Engineer: The target is a spore coat protein, or possibly one domain of it: MNQLTIRELTMMEDELRAEQITGKTLNWCASQCQDTSTRELLEQMAEQHQLRIAELSQYFNRTNHVQ

The starting binder is a nanobody, numbered sequentially along its chain: QVQLVESGGGLVQAGDSLRLSCAASGLISSINVMGWFRQAPGREREFVASITRSGRTSYGTDSVKGRFAISRDNAKNTMYLQMNSLKPEDTAVYYCAALNVNSPRPGYMYWGQGTQVTVSS

Structure prediction before any mutation:
Amino acid sequence: MNQLTIRELTMMEDELRAEQITGKTLNWCASQCQDTSTRELLEQMAEQHQLRIAELSQYFNRTNHVQ
Amino acid sequence: QVQLVESGGGLVQAGDSLRLSCAASGLISSINVMGWFRQAPGREREFVASITRSGRTSYGTDSVKGRFAISRDNAKNTMYLQMNSLKPEDTAVYYCAALNVNSPRPGYMYWGQGTQVTVSS
Repeated sequence: MNQLTIRELTMMEDELRAEQITGKTLNWCASQCQDTSTRELLEQMAEQHQLRIAELSQYFNRTNHVQ
Repeated sequence: QVQLVESGGGLVQAGDSLRLSCAASGLISSINVMGWFRQAPGREREFVASITRSGRTSYGTDSVKGRFAISRDNAKNTMYLQMNSLKPEDTAVYYCAALNVNSPRPGYMYWGQGTQVTVSS
């Protein structure tokens, strides 16, 4: 029922990569930040992207179209 | 390598509660997100809930929202799923899963063997 086309999976993989880059960037920014409140905010933002990555990842396991 | 072992499944009555556990071992520092999936006979596996190291959560369908609560104990490397007000449609094999959000391969990459939850009317 919820099978995805190869094109749709490619678009979702591109989105997943974008989320990975954003999350890595936010964590790097946090590591450079001395202010505790700002560092914690950046880490929090990075984790929101981790949840988005996890959400997108479920579609690759569900359909077995990955690789 | 990461190993995941589920426990806590069983046979219960509608309206009962169960708490599932998933113990993680191995190279656990590589794991950012853990989650629960379930699969009923003849159905596709469905997402139930996920949780980050800091405790941020996401839940699947509205039908599990408000009845199920995911949590984790980082000191024990264990994730939990508290299931309340169980209904027969919750009957399924429940799987623990984990992922490294920075993996070049998309998808949850570590899976447990599953624990059966059966809810009778």

How does it sit?

Analyst: All structures and binding effects here are computed, not measured in a laboratory. The nanobody lies against the target's helices. Its CDR2 meets target Glu47, Gln48 and Leu51, and CDR1 touches Gln50 and Ala54. CDR3 hydrogen-bonds through its backbone to target Gln20 and Asn61 and covers the surface from Ile53 to Phe60. In the framework, Phe37 and Phe47 rest on target Gln58, and Trp111 on Asn61.

Engineer: What does R105K do? Arg105 in CDR3 has no stable target contact.

Analyst: Predicted affinity is essentially unchanged, so the starting design remains the current lead. Lysine only grazes target Arg17, and exchanging similar side chains at the periphery probably matters little.

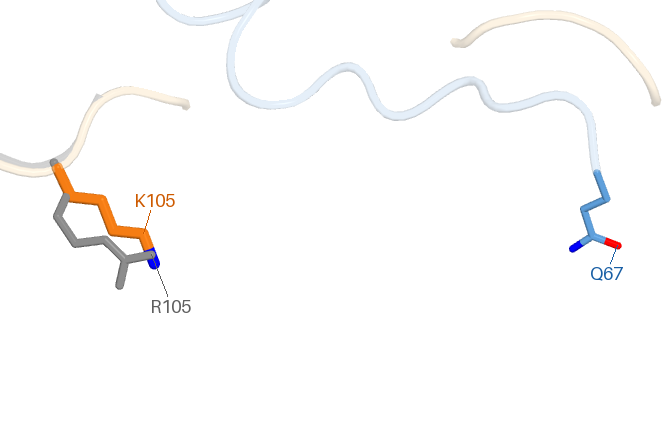
R105K with target Gln67; close-ups show old side chains in gray, new ones in orange and target residues in blue. Here and below, any dashes link polar atoms that lie close in one sampled model; the description keeps to bonds found in a majority of the models.

Engineer: And V101H? Val101 in CDR3 packs against target Gln50 and Ile53, and its backbone bonds to Gln20.

Analyst: Predicted affinity decreases, and no reliable pose emerges. A larger, polar ring may fit poorly where compact valine sits.

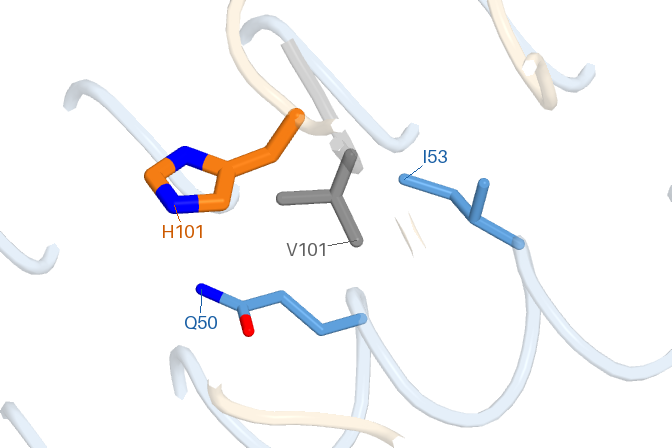
V101H with target Gln50 and Ile53.

Engineer: Consider N32Q+T52A+R56K. Asn32 in CDR1 brushes target Gln50. In CDR2, Thr52 hydrogen-bonds to target Glu47 and touches Leu51, while Arg56 lies against Glu47 and Gln48.

Analyst: The predicted effect is neutral, and the current lead stays. Gln32 packs against target Gln50, Ala52 against Glu47 and Leu51, and Lys56 against Gln48 and Leu51. The pose shifts, adding contacts with target Glu55 and Arg62 but losing two with Ala54 and Val101's bond to Gln20. Gains and losses may cancel.

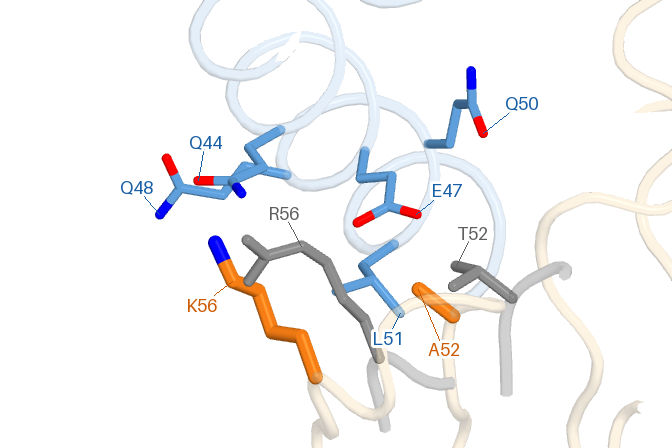
R56K and T52A with target Glu47, Gln48, Gln50 and Leu51.

Engineer: What about V33H+G107T+Y108L? Val33 in CDR1 touches target Gln50 and Ala54. In CDR3, Gly107 skims target Ser57, Phe60 and Asn61, while Tyr108 covers Ala54 and Ser57 and bonds to Asn61 through its backbone.

Analyst: Predicted affinity decreases sharply, with no dependable pose. Crowding or loss of the tyrosine ring could be responsible, but the substitutions cannot be separated.

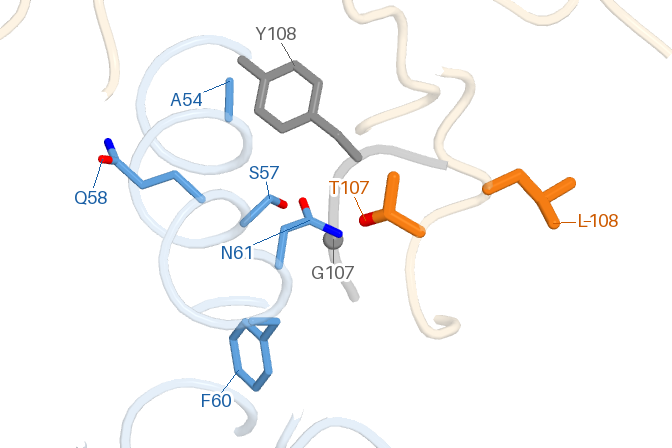
Y108L and G107T, overlaid on the earlier pose, with target Ala54, Ser57, Phe60 and Asn61.

Engineer: What if T52H alone replaces the threonine beside target Glu47 and Leu51?

Analyst: The predicted effect is strongly negative, and the pose becomes uncertain. The candidate with alanine also lacked threonine's hydroxyl, so histidine's rigid, polar ring is the likelier problem.

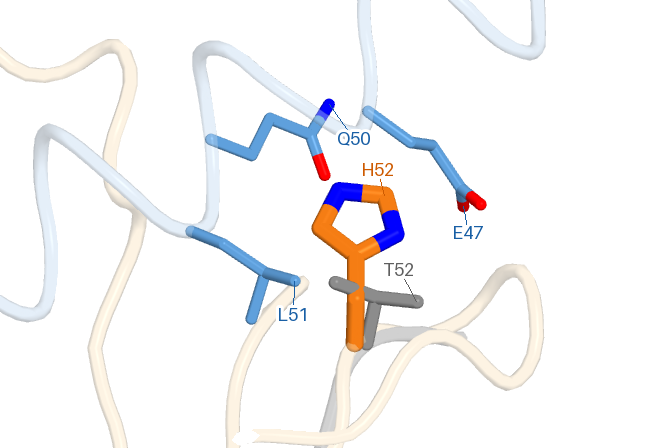
T52H, overlaid on the earlier pose, with target Glu47, Gln50 and Leu51.

Engineer: And G107P, at the glycine skimming target Ser57, Phe60 and Asn61?

Analyst: There is a large decrease in predicted affinity and no convincing pose. Proline adds bulk and restricts the backbone, where the loop may need glycine's small size or flexibility.

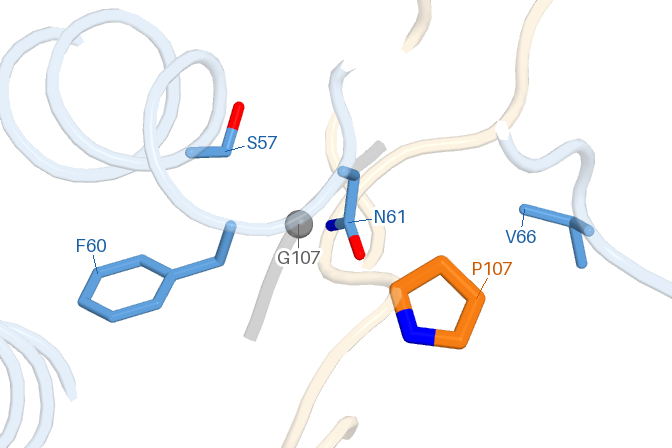
G107P with target Ser57, Phe60 and Asn61.

Engineer: Take S54G+L99Y+R105P. Ser54 in CDR2 bonds to target Glu47 through both side chain and backbone. In CDR3, Leu99 touches target Ala54, and Arg105 has no lasting partner.

Analyst: The predicted effect is negative, with the pose unresolved. The missing serine hydroxyl, a bulky tyrosine or a stiffened loop could each contribute.

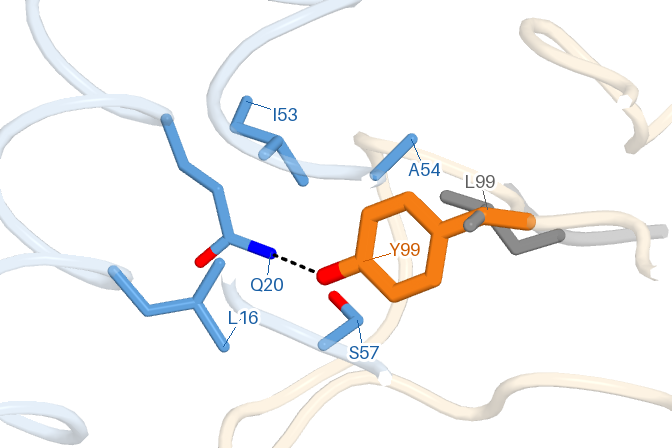
L99Y with target Ile53, Ala54 and Ser57.

Engineer: How does V33T+P106R+Y108I fare? Val33 contacts target Gln50 and Ala54, CDR3's Pro106 rests on Phe60, and Tyr108 meets Ala54, Ser57 and Asn61.

Analyst: Predicted affinity decreases greatly, and no trustworthy pose remains. The candidate puts a charge beside target Phe60 and removes the tyrosine ring, though no single cause is isolated.

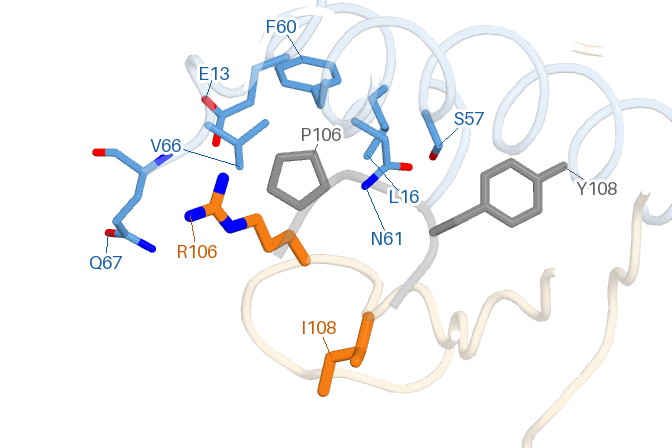
Y108I and P106R, overlaid on the earlier pose, with target Glu13, Ser57, Phe60 and Asn61.

Engineer: What about L99G, removing the side chain that touches target Ala54?

Analyst: Its predicted effect is strongly negative, and the binder has no settled placement. Leucine probably fills space against the helix and supports CDR3, which glycine cannot do.

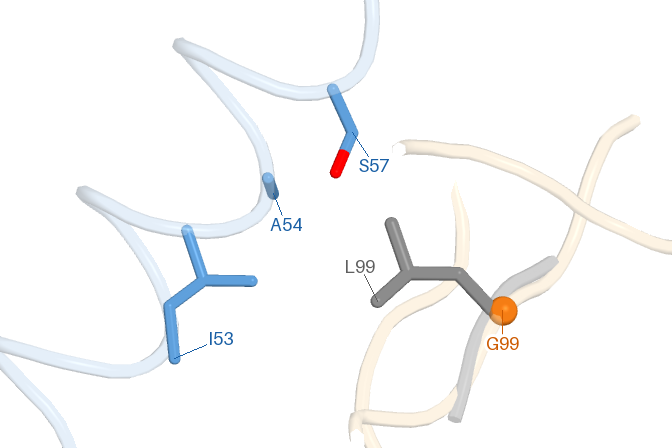
L99G, overlaid on the earlier pose, with target Ile53, Ala54 and Ser57.

Engineer: And P106L, at the proline resting on target Phe60?

Analyst: Predicted affinity increases, making this the current lead. Leu106 keeps target Phe60 and reaches Glu13 and Leu16, while binder Leu99 gains Ile53 and Ser57. The longer nonpolar side chain seems to cover this largely hydrophobic patch better.

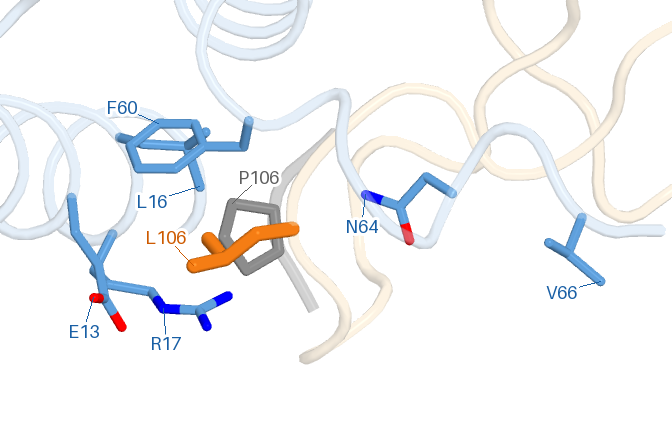
P106L with target Glu13, Leu16 and Phe60.

Engineer: On that background, what does R56N do? Arg56 lies against target Glu47 and Gln48.

Analyst: The predicted effect is positive, and R56N joins P106L in the current lead. Asn56 hydrogen-bonds to target Gln44 and Glu47. A short amide may be better placed for these bonds than a long, charged side chain.

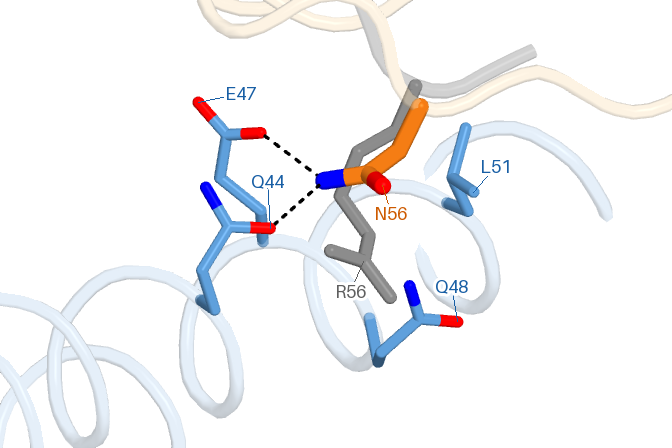
R56N with target Gln44, Glu47 and Gln48.

Engineer: Consider N32M+L106K+G107S. Asn32 brushes target Gln50, Leu106 covers Glu13, Leu16 and Phe60, and Gly107 skims Ser57, Phe60 and Asn61.

Analyst: Predicted affinity decreases steeply, without a reliable pose. Charge on the hydrophobic patch and a side chain at binder position 107 are both plausible causes.

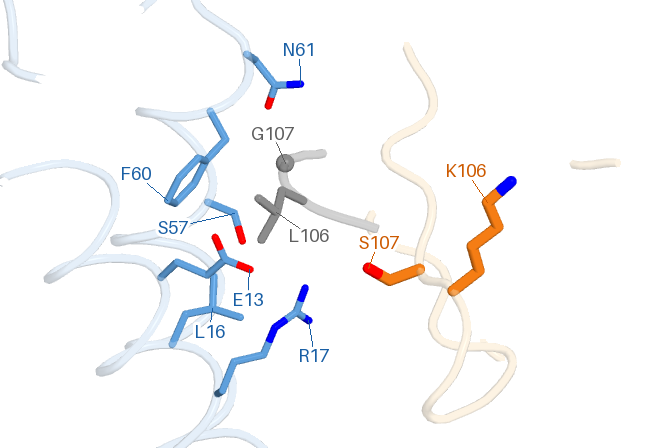
L106K and G107S, overlaid on the earlier pose, with target Glu13, Leu16 and Phe60.

Engineer: What about R105Y? Arg105 now grazes target Arg17.

Analyst: Predicted affinity decreases, so the current lead stands. Tyr105 finds no stable partner. Binder Tyr108 gains target Gln58, but Ser54 loses its backbone bond to Glu47. The local contacts do not explain the decrease.

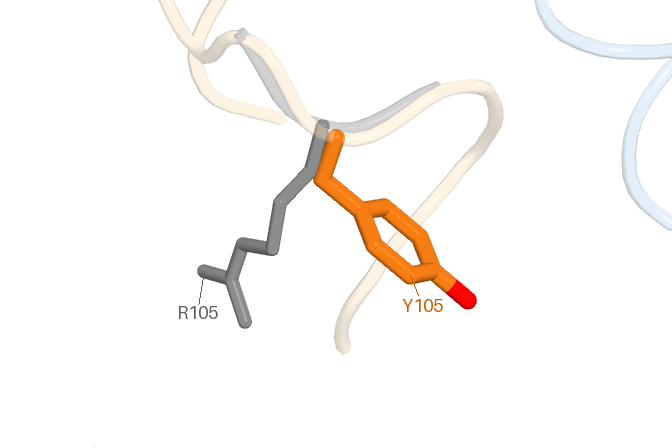
R105Y, with no target residue close enough to draw.

Engineer: And L99I? Leu99 now packs against target Ile53, Ala54 and Ser57.

Analyst: Predicted affinity holds about level, and leucine stays. Isoleucine touches the same residues only lightly, but its similar nonpolar bulk apparently suffices.

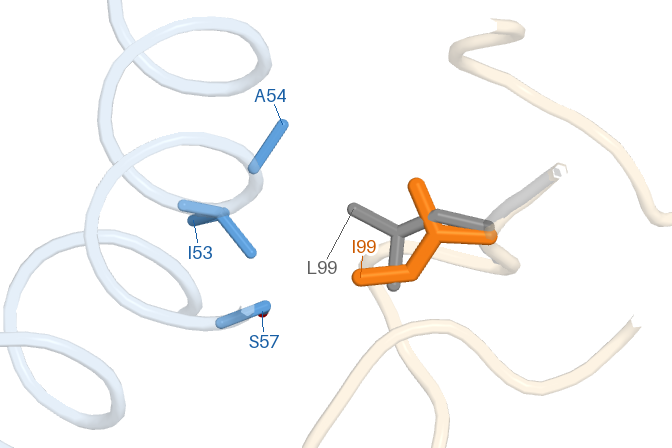
L99I with target Ile53, Ala54 and Ser57.

Engineer: Take T52L+T57W+R105Y. Thr52 bonds to target Glu47 and packs against it and Leu51, CDR2's Thr57 brushes Leu51, and Arg105 grazes Arg17.

Analyst: The predicted effect is positive, and all three enter the current lead. Leu52 packs against target Glu47, Gln50 and Leu51, Trp57 only brushes Leu51, and Tyr105 has no stable contact. Binder Phe47 gains target Ala54 and Glu55, and Tyr108 bonds to the backbone of Ala54. Binder Val33 loses Gln50 and Ala54, and Ser54 loses its backbone bond to Glu47. Better packing may outweigh the lost bonds. Since R105Y alone was unfavorable, the CDR2 pair may drive the gain, but neither member is isolated.

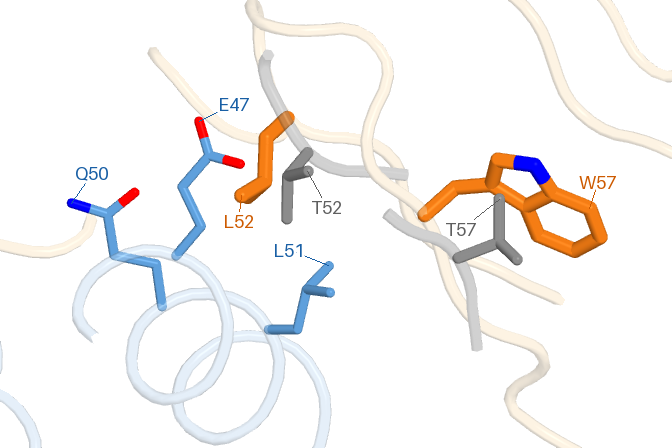
T52L and T57W with target Glu47, Gln50 and Leu51.

Engineer: What does G107L do, at the glycine skimming target Ser57, Phe60 and Asn61?

Analyst: Predicted affinity decreases sharply. Leu107 packs against target Phe60, binder Val33 regains Ala54 and Leu106 picks up Leu16, but binder Phe47 and Tyr108 lose their packing on Ala54. As with proline, the added bulk or reduced flexibility probably disturbs how the loop sits.

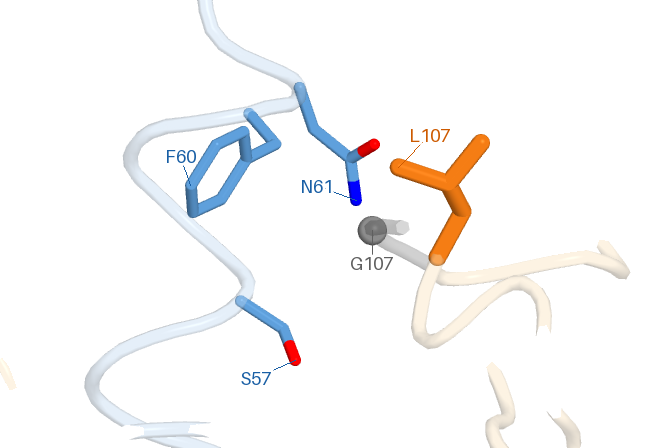
G107L with target Ser57, Phe60 and Asn61.

Engineer: And S54N+P104E+L106N? Ser54 bonds to target Glu47, the backbone of CDR3's Pro104 bonds to Arg17, and Leu106 covers Glu13 and Phe60.

Analyst: The predicted effect is strongly negative, with no credible pose. The candidate alters a hydrogen-bonding residue, loosens the loop and puts a polar group beside target Phe60, any of which could matter.

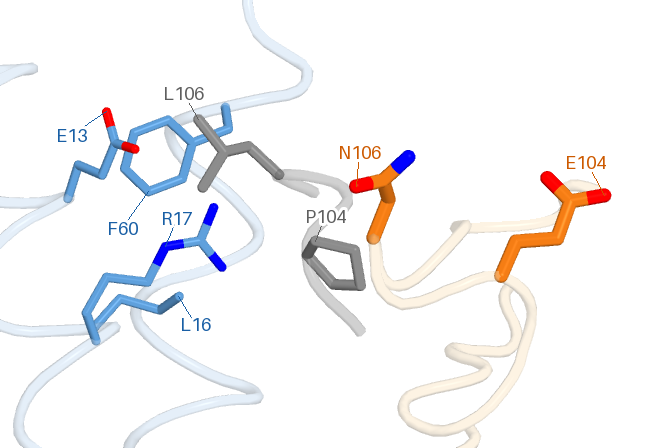
L106N and P104E, overlaid on the earlier pose, with target Glu13, Arg17 and Phe60.

Engineer: Which design is best overall?

Analyst: The one carrying T52L+R56N+T57W+R105Y+P106L. Its predicted affinity is far above that of the starting design, and its interface is modelled with confidence. Its sequence is: QVQLVESGGGLVQAGDSLRLSCAASGLISSINVMGWFRQAPGREREFVASILRSGNWSYGTDSVKGRFAISRDNAKNTMYLQMNSLKPEDTAVYYCAALNVNSPYLGYMYWGQGTQVTVSS

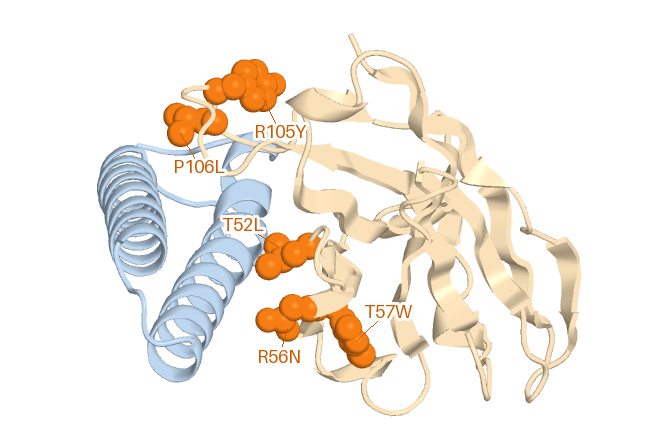
The final complex, with the target in pale blue, the binder in pale orange and side chains changed from the start as orange spheres.

Engineer: What does this target want from a binder?

Analyst: The predictions favor nonpolar packing along the helices, flanked by hydrogen bonds. That means leucine at binder position 106 against target Phe60, compact Val101 against Gln50 and Ile53, and leucine or isoleucine at 99. Near target Glu47, they favor short polar side chains, the binder's Ser54 and Asn56, with Leu52 beside target Leu51 supported only in combination.

The best model also keeps binder Tyr108 across target Ala54, Ser57 and Gln58, and CDR3 backbone bonds to Arg17, Gln20 and Asn61. Its framework contributes too, with Phe37 and Phe47 on target Gln58, Trp111 on Asn61, and a salt bridge from binder Glu44 to target Arg62.

The predictions argue against replacing the binder's Gly107, placing histidine at 52 or 101, or putting glycine at 99. Polar or charged residues at 106 and loss of the ring at 108 also look unfavorable, though those appear only alongside other substitutions.